The target is an Hpt domain-containing protein from Rhizobium.

Target sequence: MDRTRRASISVCSPGLSFPERQIALRQIVDELQELCDGAPDPRPILLRLLHTIRASIISIAGADNDCWEDIIRELFQLRATMVRLRTEADIICH

Starting minibinder sequence: MEKKYLIILIIFKVALKVLIRIFKRFNKPAFKKMIEELEKDLEEVEKEIKELEEEIKKKEKKQ

A model of the two together, with the target as the first chain:
């Protein structure tokens, strides 16, 4: 963050991270989709959850926010947590 | 196989909690309905997790 005192109105804009927004959001949806695909007997609740989450992510991806940098960081951390938990599940179940 | 399904539900639970927190950070009236649906989904997942945990405990008691 290279800020100066001559900050413009858009100084807090996360605009330089737009491609990263799409990547972070897509990775969450893709991970959840893979979990559903790998479930031995996917109950309707998982499929409904995935549908709702996918729709929600589409809505939020186009929204303006002051703190997209922080949000992207949280999404990457969430994906890392999901991958870790999935890996542990594969070890336990195999 | 029930243990694998339980972990999958836990992963969905964690994802829902984080997403709800993120959506609330936007603080937009347009997102209110969406947040309410996600919160309802979270309640359902938590209920499913409790039920599955109880089922697993019953099976462990069978020797």
């Amino acid at each position: 963050m290279d800020r100066t005192r001559r900050a413009s109105i858009s100084v807090c804009s996360p605009g330089l991270s737009f491609p990263e927004r799409q990547i972070a959001l897509r990775q969450i949806v893709d991970e959840l989709q893979e979990l559903c695909d790998g479930a031995p007997d996917p109950r309707p609740i998982l499929l409904r959850l995935l549908h709702t989450i996918r729709a929600s992510i589409i809505s939020i991806a186009g929204a303006d926010n002051d703190c997209w940098e922080d949000i992207i960081r949280e999404l990457f951390q969430l994906r890392a947590t999901m991958v870790r938990l999935r890996t542990e599940a594969d070890i336990i179940c195999h | 196989m029930e243990k694998k399904y339980l972990i999958i539900l836990i992963i969905f639970k964690v994802a829902l909690k984080v997403l709800i927190r993120i959506f609330k950070r936007f603080n937009k009236p347009a997102f209110k309905k969406m947040i309410e649906e996600l919160e309802k989904d979270l309640e359902e997942v938590e209920k499913e997790i409790k039920e599955l945990e109880e089922e697993i405990k019953k099976k462990e008691k069978k020797q």

All structures and binding effects here are predicted by computation rather than measured in a laboratory.

Problem 1. The binder's Glu48, in helix 2, forms a salt bridge with target Arg43 and rests against Ile45. How does Glu48→Asp affect the thermodynamic favourability of binding?

Solution. It is predicted to be unaffected, so the starting design remains the baseline, the best design so far. The shorter Asp loses the bridge and only grazes target Ile45, which binder Glu44 now contacts. The bridge seems dispensable.

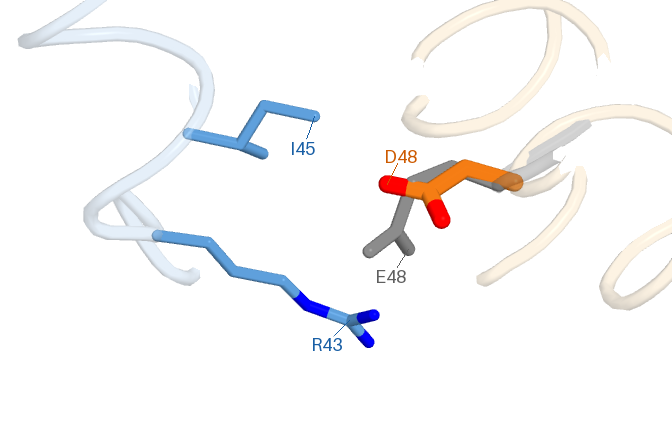
Glu48→Asp, with the old side chain in gray, the new one in orange, and target Arg43 and Ile45 in blue. Dashes in these pictures mark polar contacts in a single prediction; a bond that most other predictions lack is treated as absent in the text.

Problem 2. In binder helix 1, Ala15 touches target Leu32 and Leu78. In helix 2, Phe31 touches target Ile60 and Ala63, while Glu37 has no stable partner. Should Ala15→Gly, Phe31→Leu and Glu37→Asp go into the affinity-maturation round together?

Solution. No; they are predicted to undermine binding, and the baseline stays. Gly15 only brushes target Leu78, and neither Leu31 nor Asp37 holds a contact. Lost nonpolar surface and the weaker helix preference of Gly and Asp may contribute, but no single replacement can be blamed.

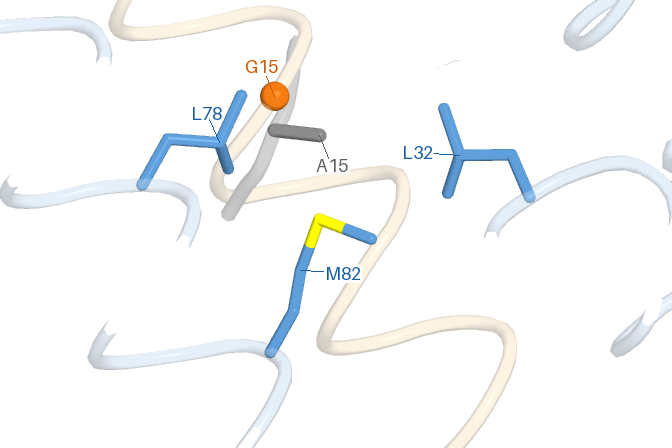
Ala15→Gly beside target Leu32, Leu78 and Met82.

Problem 3. The binder's Met1 touches target Pro40, its Phe26 in helix 1 meets target Ile60, Ala63, Asn65, Trp68 and Ile71, and its Glu48 meets target Arg43 and Ile45. Can a variant with Met1→Val, Phe26→Gln and Glu48→Ile out-bind the baseline?

Solution. No, it ties in the prediction and is set aside. On the target, Val1 keeps Pro40, Ile48 keeps Ile45, and Gln26 keeps only Asn65. A new hydrogen bond from binder Lys28 to the backbone of target Asp64 may offset the losses.

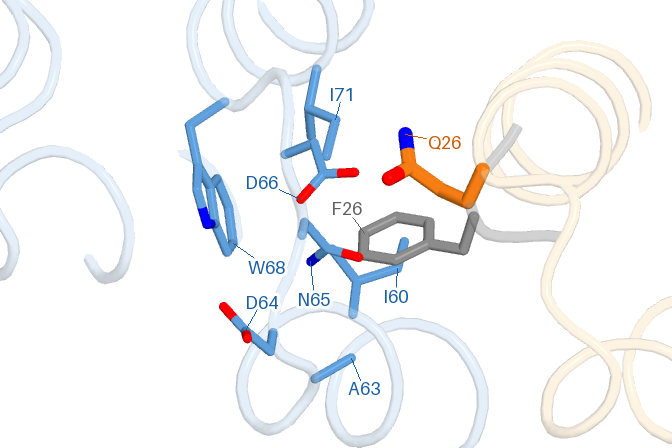
Phe26→Gln among target Ile60, Ala63, Asn65, Trp68 and Ile71.

Problem 4. Val45, in binder helix 2, leans on target Leu49. What's the binding outcome of Val45→Leu?

Solution. No meaningful shift is predicted, and Val stays. Leu reaches target Ile45 as well as Leu49, but binder Phe12 loses target Ile53, so gains and losses may cancel.

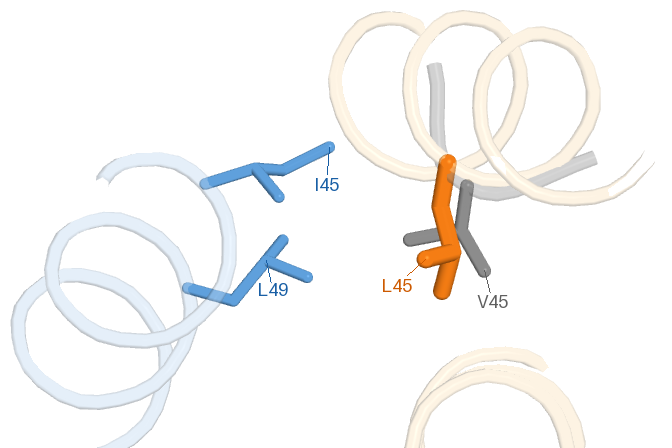
Val45→Leu beside target Ile45 and Leu49.

Problem 5. Glu37, in binder helix 2, makes no lasting contact with the target. How does Glu37→Ser affect the thermodynamic favourability of binding?

Solution. The computed favourability is unaffected, and Glu stays. Ser only skims target Thr52, suggesting that this position is peripheral.

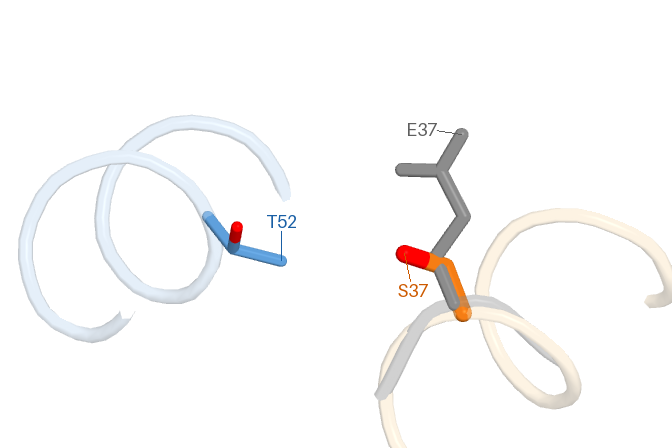
Glu37→Ser near target Thr52.

Problem 6. Met34, in binder helix 2, lies against target Ser56 and Ser59. Should Met34→Gln go into the affinity-maturation round?

Solution. It is optional; predicted binding seems unaffected, and the baseline stands. The Gln amide hydrogen-bonds to target Ser56, apparently an even trade for methionine's packing against this polar patch.

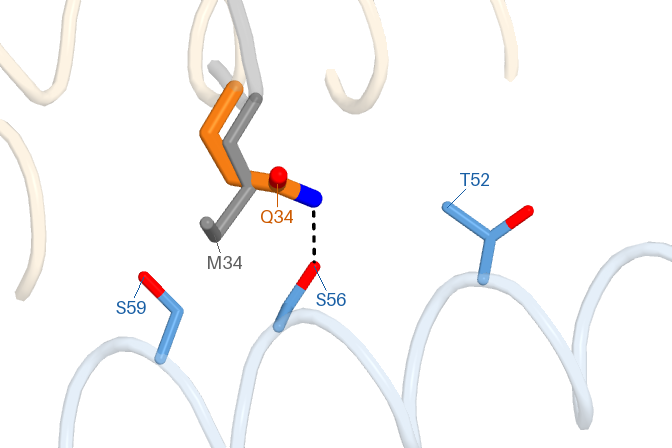
Met34→Gln with target Thr52, Ser56 and Ser59.

Problem 7. Val14, in binder helix 1, just reaches target Leu78. Can the Val14→Met variant out-bind the baseline?

Solution. No, a tie is predicted, so Val stays. Met spreads over target Thr81, Met82 and Leu85, while binder Ile11 loses target Arg86. The cost of ordering a flexible side chain may absorb the benefit of the added contact.

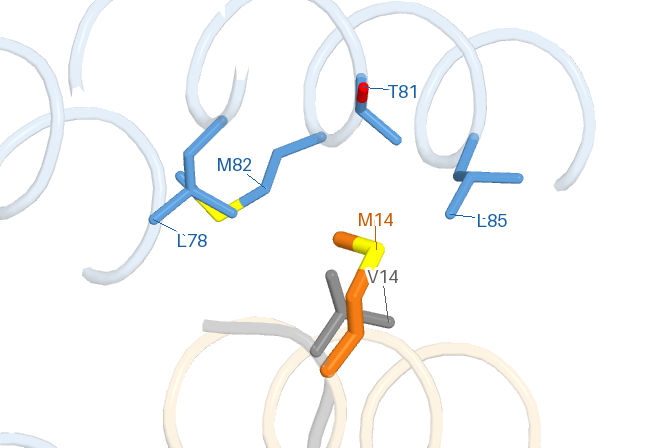
Val14→Met with target Leu78, Thr81, Met82 and Leu85.

Problem 8. Arg21, in binder helix 1, forms a salt bridge with target Glu74. What's the binding outcome of Arg21→Glu?

Solution. Modelled binding shows no meaningful shift, and Arg stays. Glu21 finds no stable partner. The lost bridge may matter little because binder Arg25 also pairs with target Glu74.

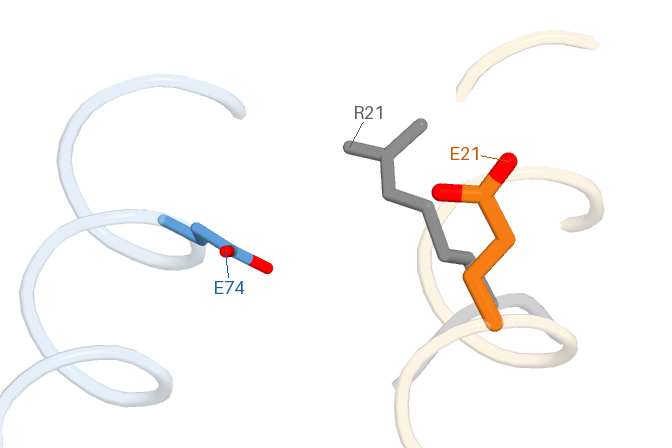
Arg21→Glu near target Glu74.

Problem 9. Asp41, in binder helix 2, sits against target Leu49. How does Asp41→Ser affect the thermodynamic favourability of binding?

Solution. It is predicted to go up, and this variant becomes the baseline. Ser lightly touches target Leu49 and Thr52. Elsewhere, binder Lys28 gains a hydrogen bond to the backbone of target Asp64, and binder Met34 trades target Ser59 for Ala55. A plausible reason is that a small neutral group costs less than a carboxylate to strip of water beside a leucine.

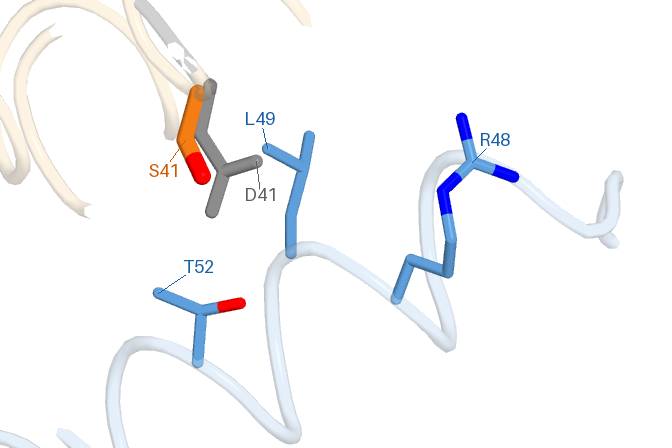
Asp41→Ser with target Arg48, Leu49 and Thr52.

Problem 10. Met1, at the binder's nonhelical N-terminal tip, rests on target Pro40. Should Met1→Ser go into the affinity-maturation round?

Solution. Yes; it is predicted to boost binding and joins Ser41 in the baseline. Ser1 only grazes target Pro40 and Cys93, and binder Glu48 loses its bridge to target Arg43, so the contacts don't explain the gain. Serine often caps the start of a helix and might do so here.

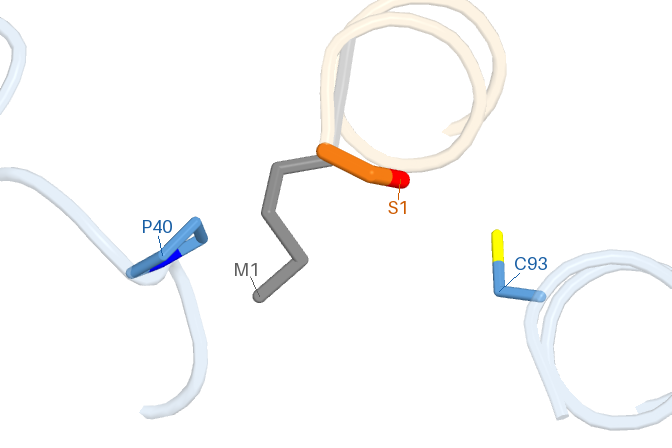
Met1→Ser near target Pro40 and Cys93.

Problem 11. In binder helix 1, Lys3 brushes target Cys93 and Ala15 touches target Leu78. In helix 2, Met34 now meets target Ala55 and Ser56. Can a variant with Lys3→Ile, Ala15→Leu and Met34→His out-bind the baseline?

Solution. No, its predicted binding falls far short, and it is dropped. Ile3 skims target Ile92, His34 meets target Ser59, and Leu15 reaches target Leu32, Ile53 and Leu78. Leucine may be too bulky for this central site, which would fit binder Ile11 losing target Arg86 and binder Phe31 losing target Ile60. The other replacements could also be responsible.

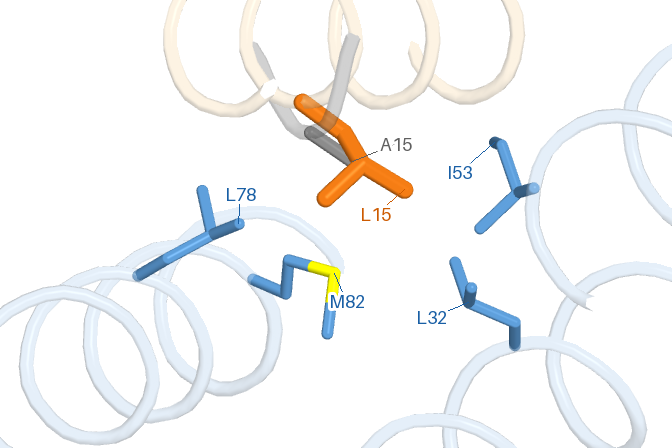
Ala15→Leu among target Leu32, Ile53, Leu78 and Met82.

Problem 12. Tyr5, early in binder helix 1, lies against target Arg43 and Leu46. What's the binding outcome of Tyr5→Leu?

Solution. No meaningful shift is computed, and Tyr stays. Leu keeps target Arg43 but loses Leu46. Gains elsewhere may compensate, including binder Lys4 against target Pro40 and the restored bridge from binder Glu48 to target Arg43.

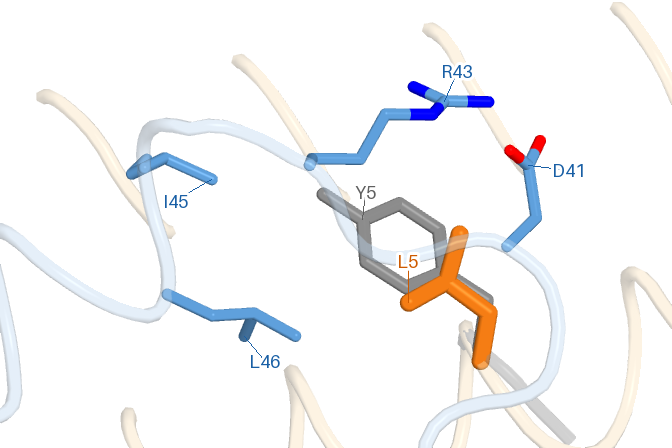
Tyr5→Leu with target Asp41, Arg43, Ile45 and Leu46.

Problem 13. Late in binder helix 1, Phe23 touches target Ser56 and Ile60, and Phe26 touches target Ile60, Ala63, Asn65, Trp68 and Ile71. Binder Met34 meets target Ala55 and Ser56. How do Phe23→Met, Phe26→Met and Met34→Asp together affect the thermodynamic favourability of binding?

Solution. It goes up in the prediction, and all three enter the baseline. Met23 keeps the old ring's partners, Met26 keeps target Ile60 and Ile71, and Asp34 hydrogen-bonds to target Ser59. Binder Leu19 and Ile22 gain contact with target Ile57 and Glu74, respectively. Flexible methionines may let helix 1 settle more closely while Asp suits the serine patch, but their separate effects are unknown.

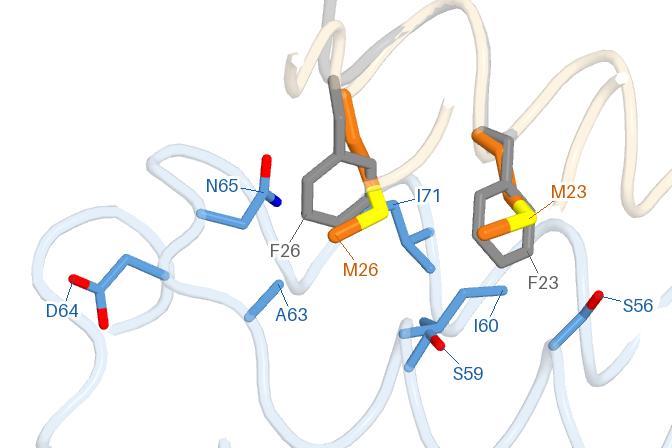
Phe26→Met and Phe23→Met with target Ser56, Ser59, Ile60, Ala63, Asn65 and Ile71.

Problem 14. Ile8, in binder helix 1, nestles among target Leu35, Ala39 and Leu46. Should Ile8→Tyr go into the affinity-maturation round?

Solution. It is optional; modelled binding seems unaffected, and Ile stays. Tyr keeps target Leu35 and Ala39 but loses Leu46, while binder Phe12 gains target Leu35. The site appears to accept a ring without rewarding it.

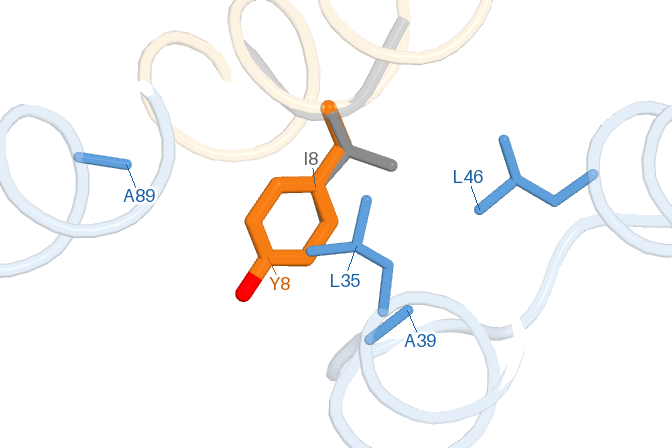
Ile8→Tyr with target Leu35, Ala39, Leu46 and Ala89.

Problem 15. Phe12, in binder helix 1, is surrounded by target Leu32, Cys36, Leu46, Leu49, Leu50 and Ile53. Can the Phe12→Met variant out-bind the baseline?

Solution. No, it is predicted to fall short, so Phe stays. Met loses target Cys36 and Leu46 while keeping the rest. The broad, rigid ring probably fills this hydrophobic pocket more completely than a slender chain can.

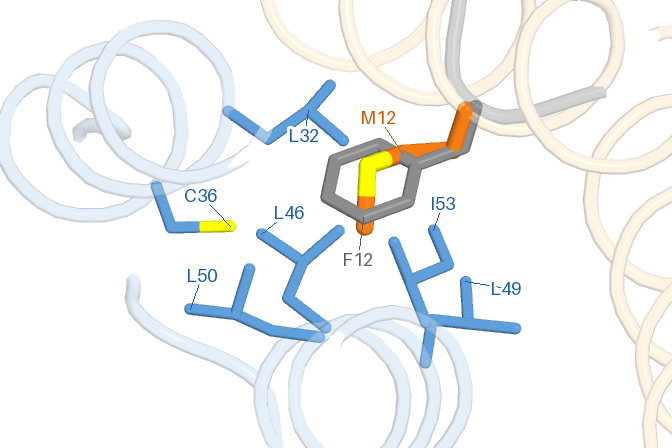
Phe12→Met among target Leu32, Cys36, Leu46, Leu49, Leu50 and Ile53.

Problem 16. Ala15, midway along binder helix 1, touches target Leu78. What's the binding outcome of Ala15→Val?

Solution. The prediction shows no meaningful shift, and Ala stays. Val contacts target Ile28, Leu32, Ile53, Leu78 and Met82. A tight fit, or valine's lower helix preference, may cancel the benefit of the extra burial.

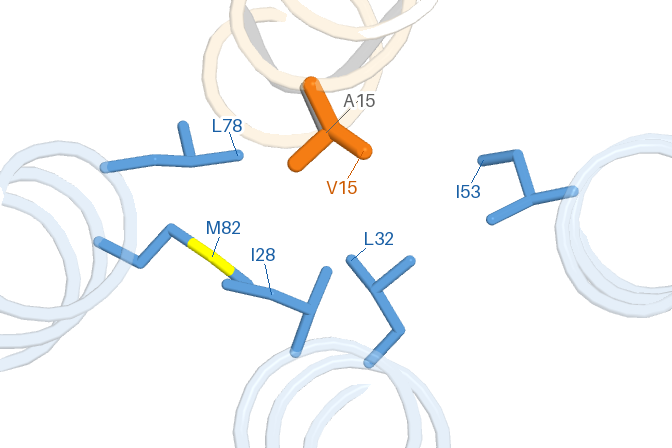
Ala15→Val among target Ile28, Leu32, Ile53, Leu78 and Met82.

Problem 17. Glu48, in binder helix 2, now touches only target Ile45. How does Glu48→Ala affect the thermodynamic favourability of binding?

Solution. It is computed to be unaffected, and Glu stays. Ala scarcely reaches target Ile45. Together with the earlier Asp and Ile variants, this suggests that the side chain contributes little.

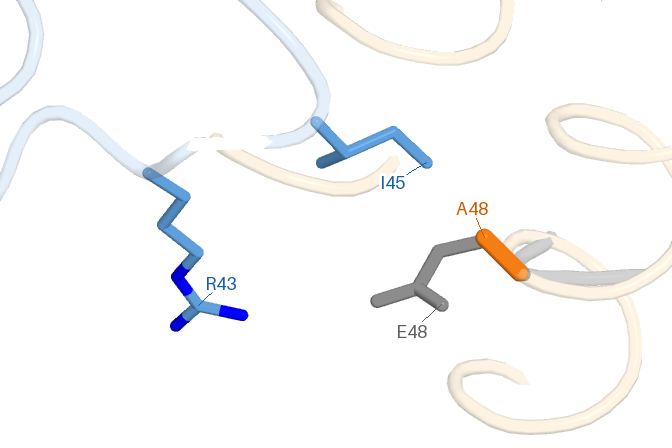
Glu48→Ala near target Arg43 and Ile45.

Problem 18. Binder Tyr5 still rests against target Arg43 and Leu46, in a baseline that now carries Met23, Met26 and Asp34. Should Tyr5→Leu go into the affinity-maturation round in this setting?

Solution. It is optional; predicted binding again seems unaffected, and Tyr stays. As before, Leu keeps only target Arg43 and binder Lys4 picks up target Pro40, so the aromatic ring appears unnecessary.

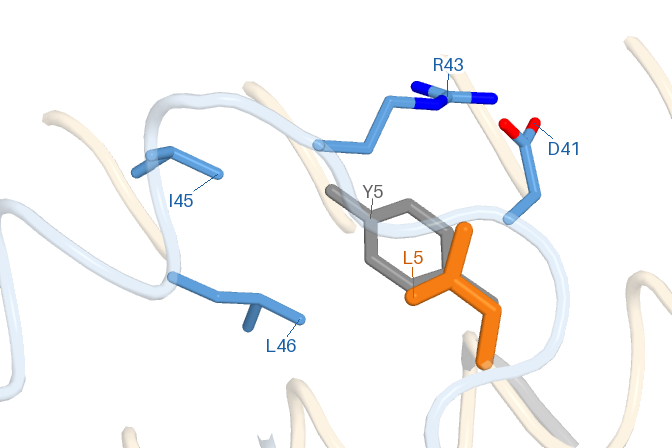
Tyr5→Leu beside target Asp41, Arg43, Ile45 and Leu46.

The best design overall carries Met1→Ser, Phe23→Met, Phe26→Met, Met34→Asp and Asp41→Ser. It is predicted to bind far better than the starting design, and its interface is modelled with confidence.

Final sequence: SEKKYLIILIIFKVALKVLIRIMKRMNKPAFKKDIEELEKSLEEVEKEIKELEEEIKKKEKKQ

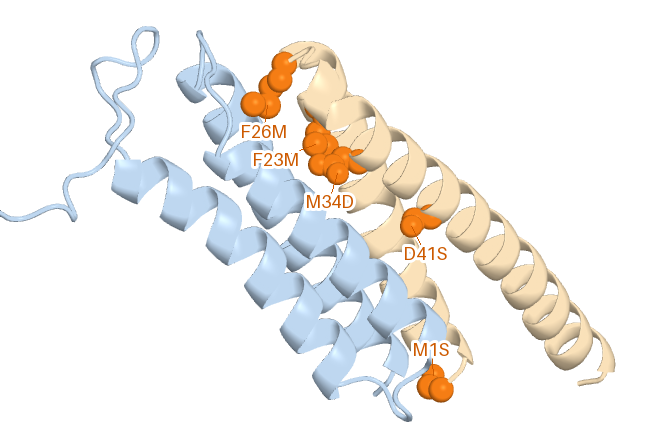
The final complex, with the target in pale blue, the binder in pale orange, and side chains that differ from the start as orange spheres.

Against this target, the predictions favour a hydrophobic face on binder helix 1, built from Ile7, Ile8, Ile11, Phe12, Ala15, Leu16, Val18, Leu19 and Ile22. Phe12 has the clearest support, outperforming Met in the pocket around target Leu32, Cys36 and Leu46. Binder position 15 accepts Ala or Val. Gly and Leu are suspect there, although each is tested only alongside other replacements.

Around target Ser56, Ser59 and Ile60, the predictions favour binder Met23, Met26 and Asp34 as a set, combining flexible nonpolar chains with a hydrogen-bond acceptor. They also prefer small, neutral Ser to Asp at binder position 41, beside target Leu49, and Ser to Met at the N-terminus.

The salt bridges from binder positions 21 and 48 appear dispensable, and larger side chains at 8, 14 and 45 bring no predicted gain. The changes to avoid are replacing the Phe12 ring with a slimmer chain, returning a carboxylate to position 41 and, less certainly, emptying or overfilling position 15.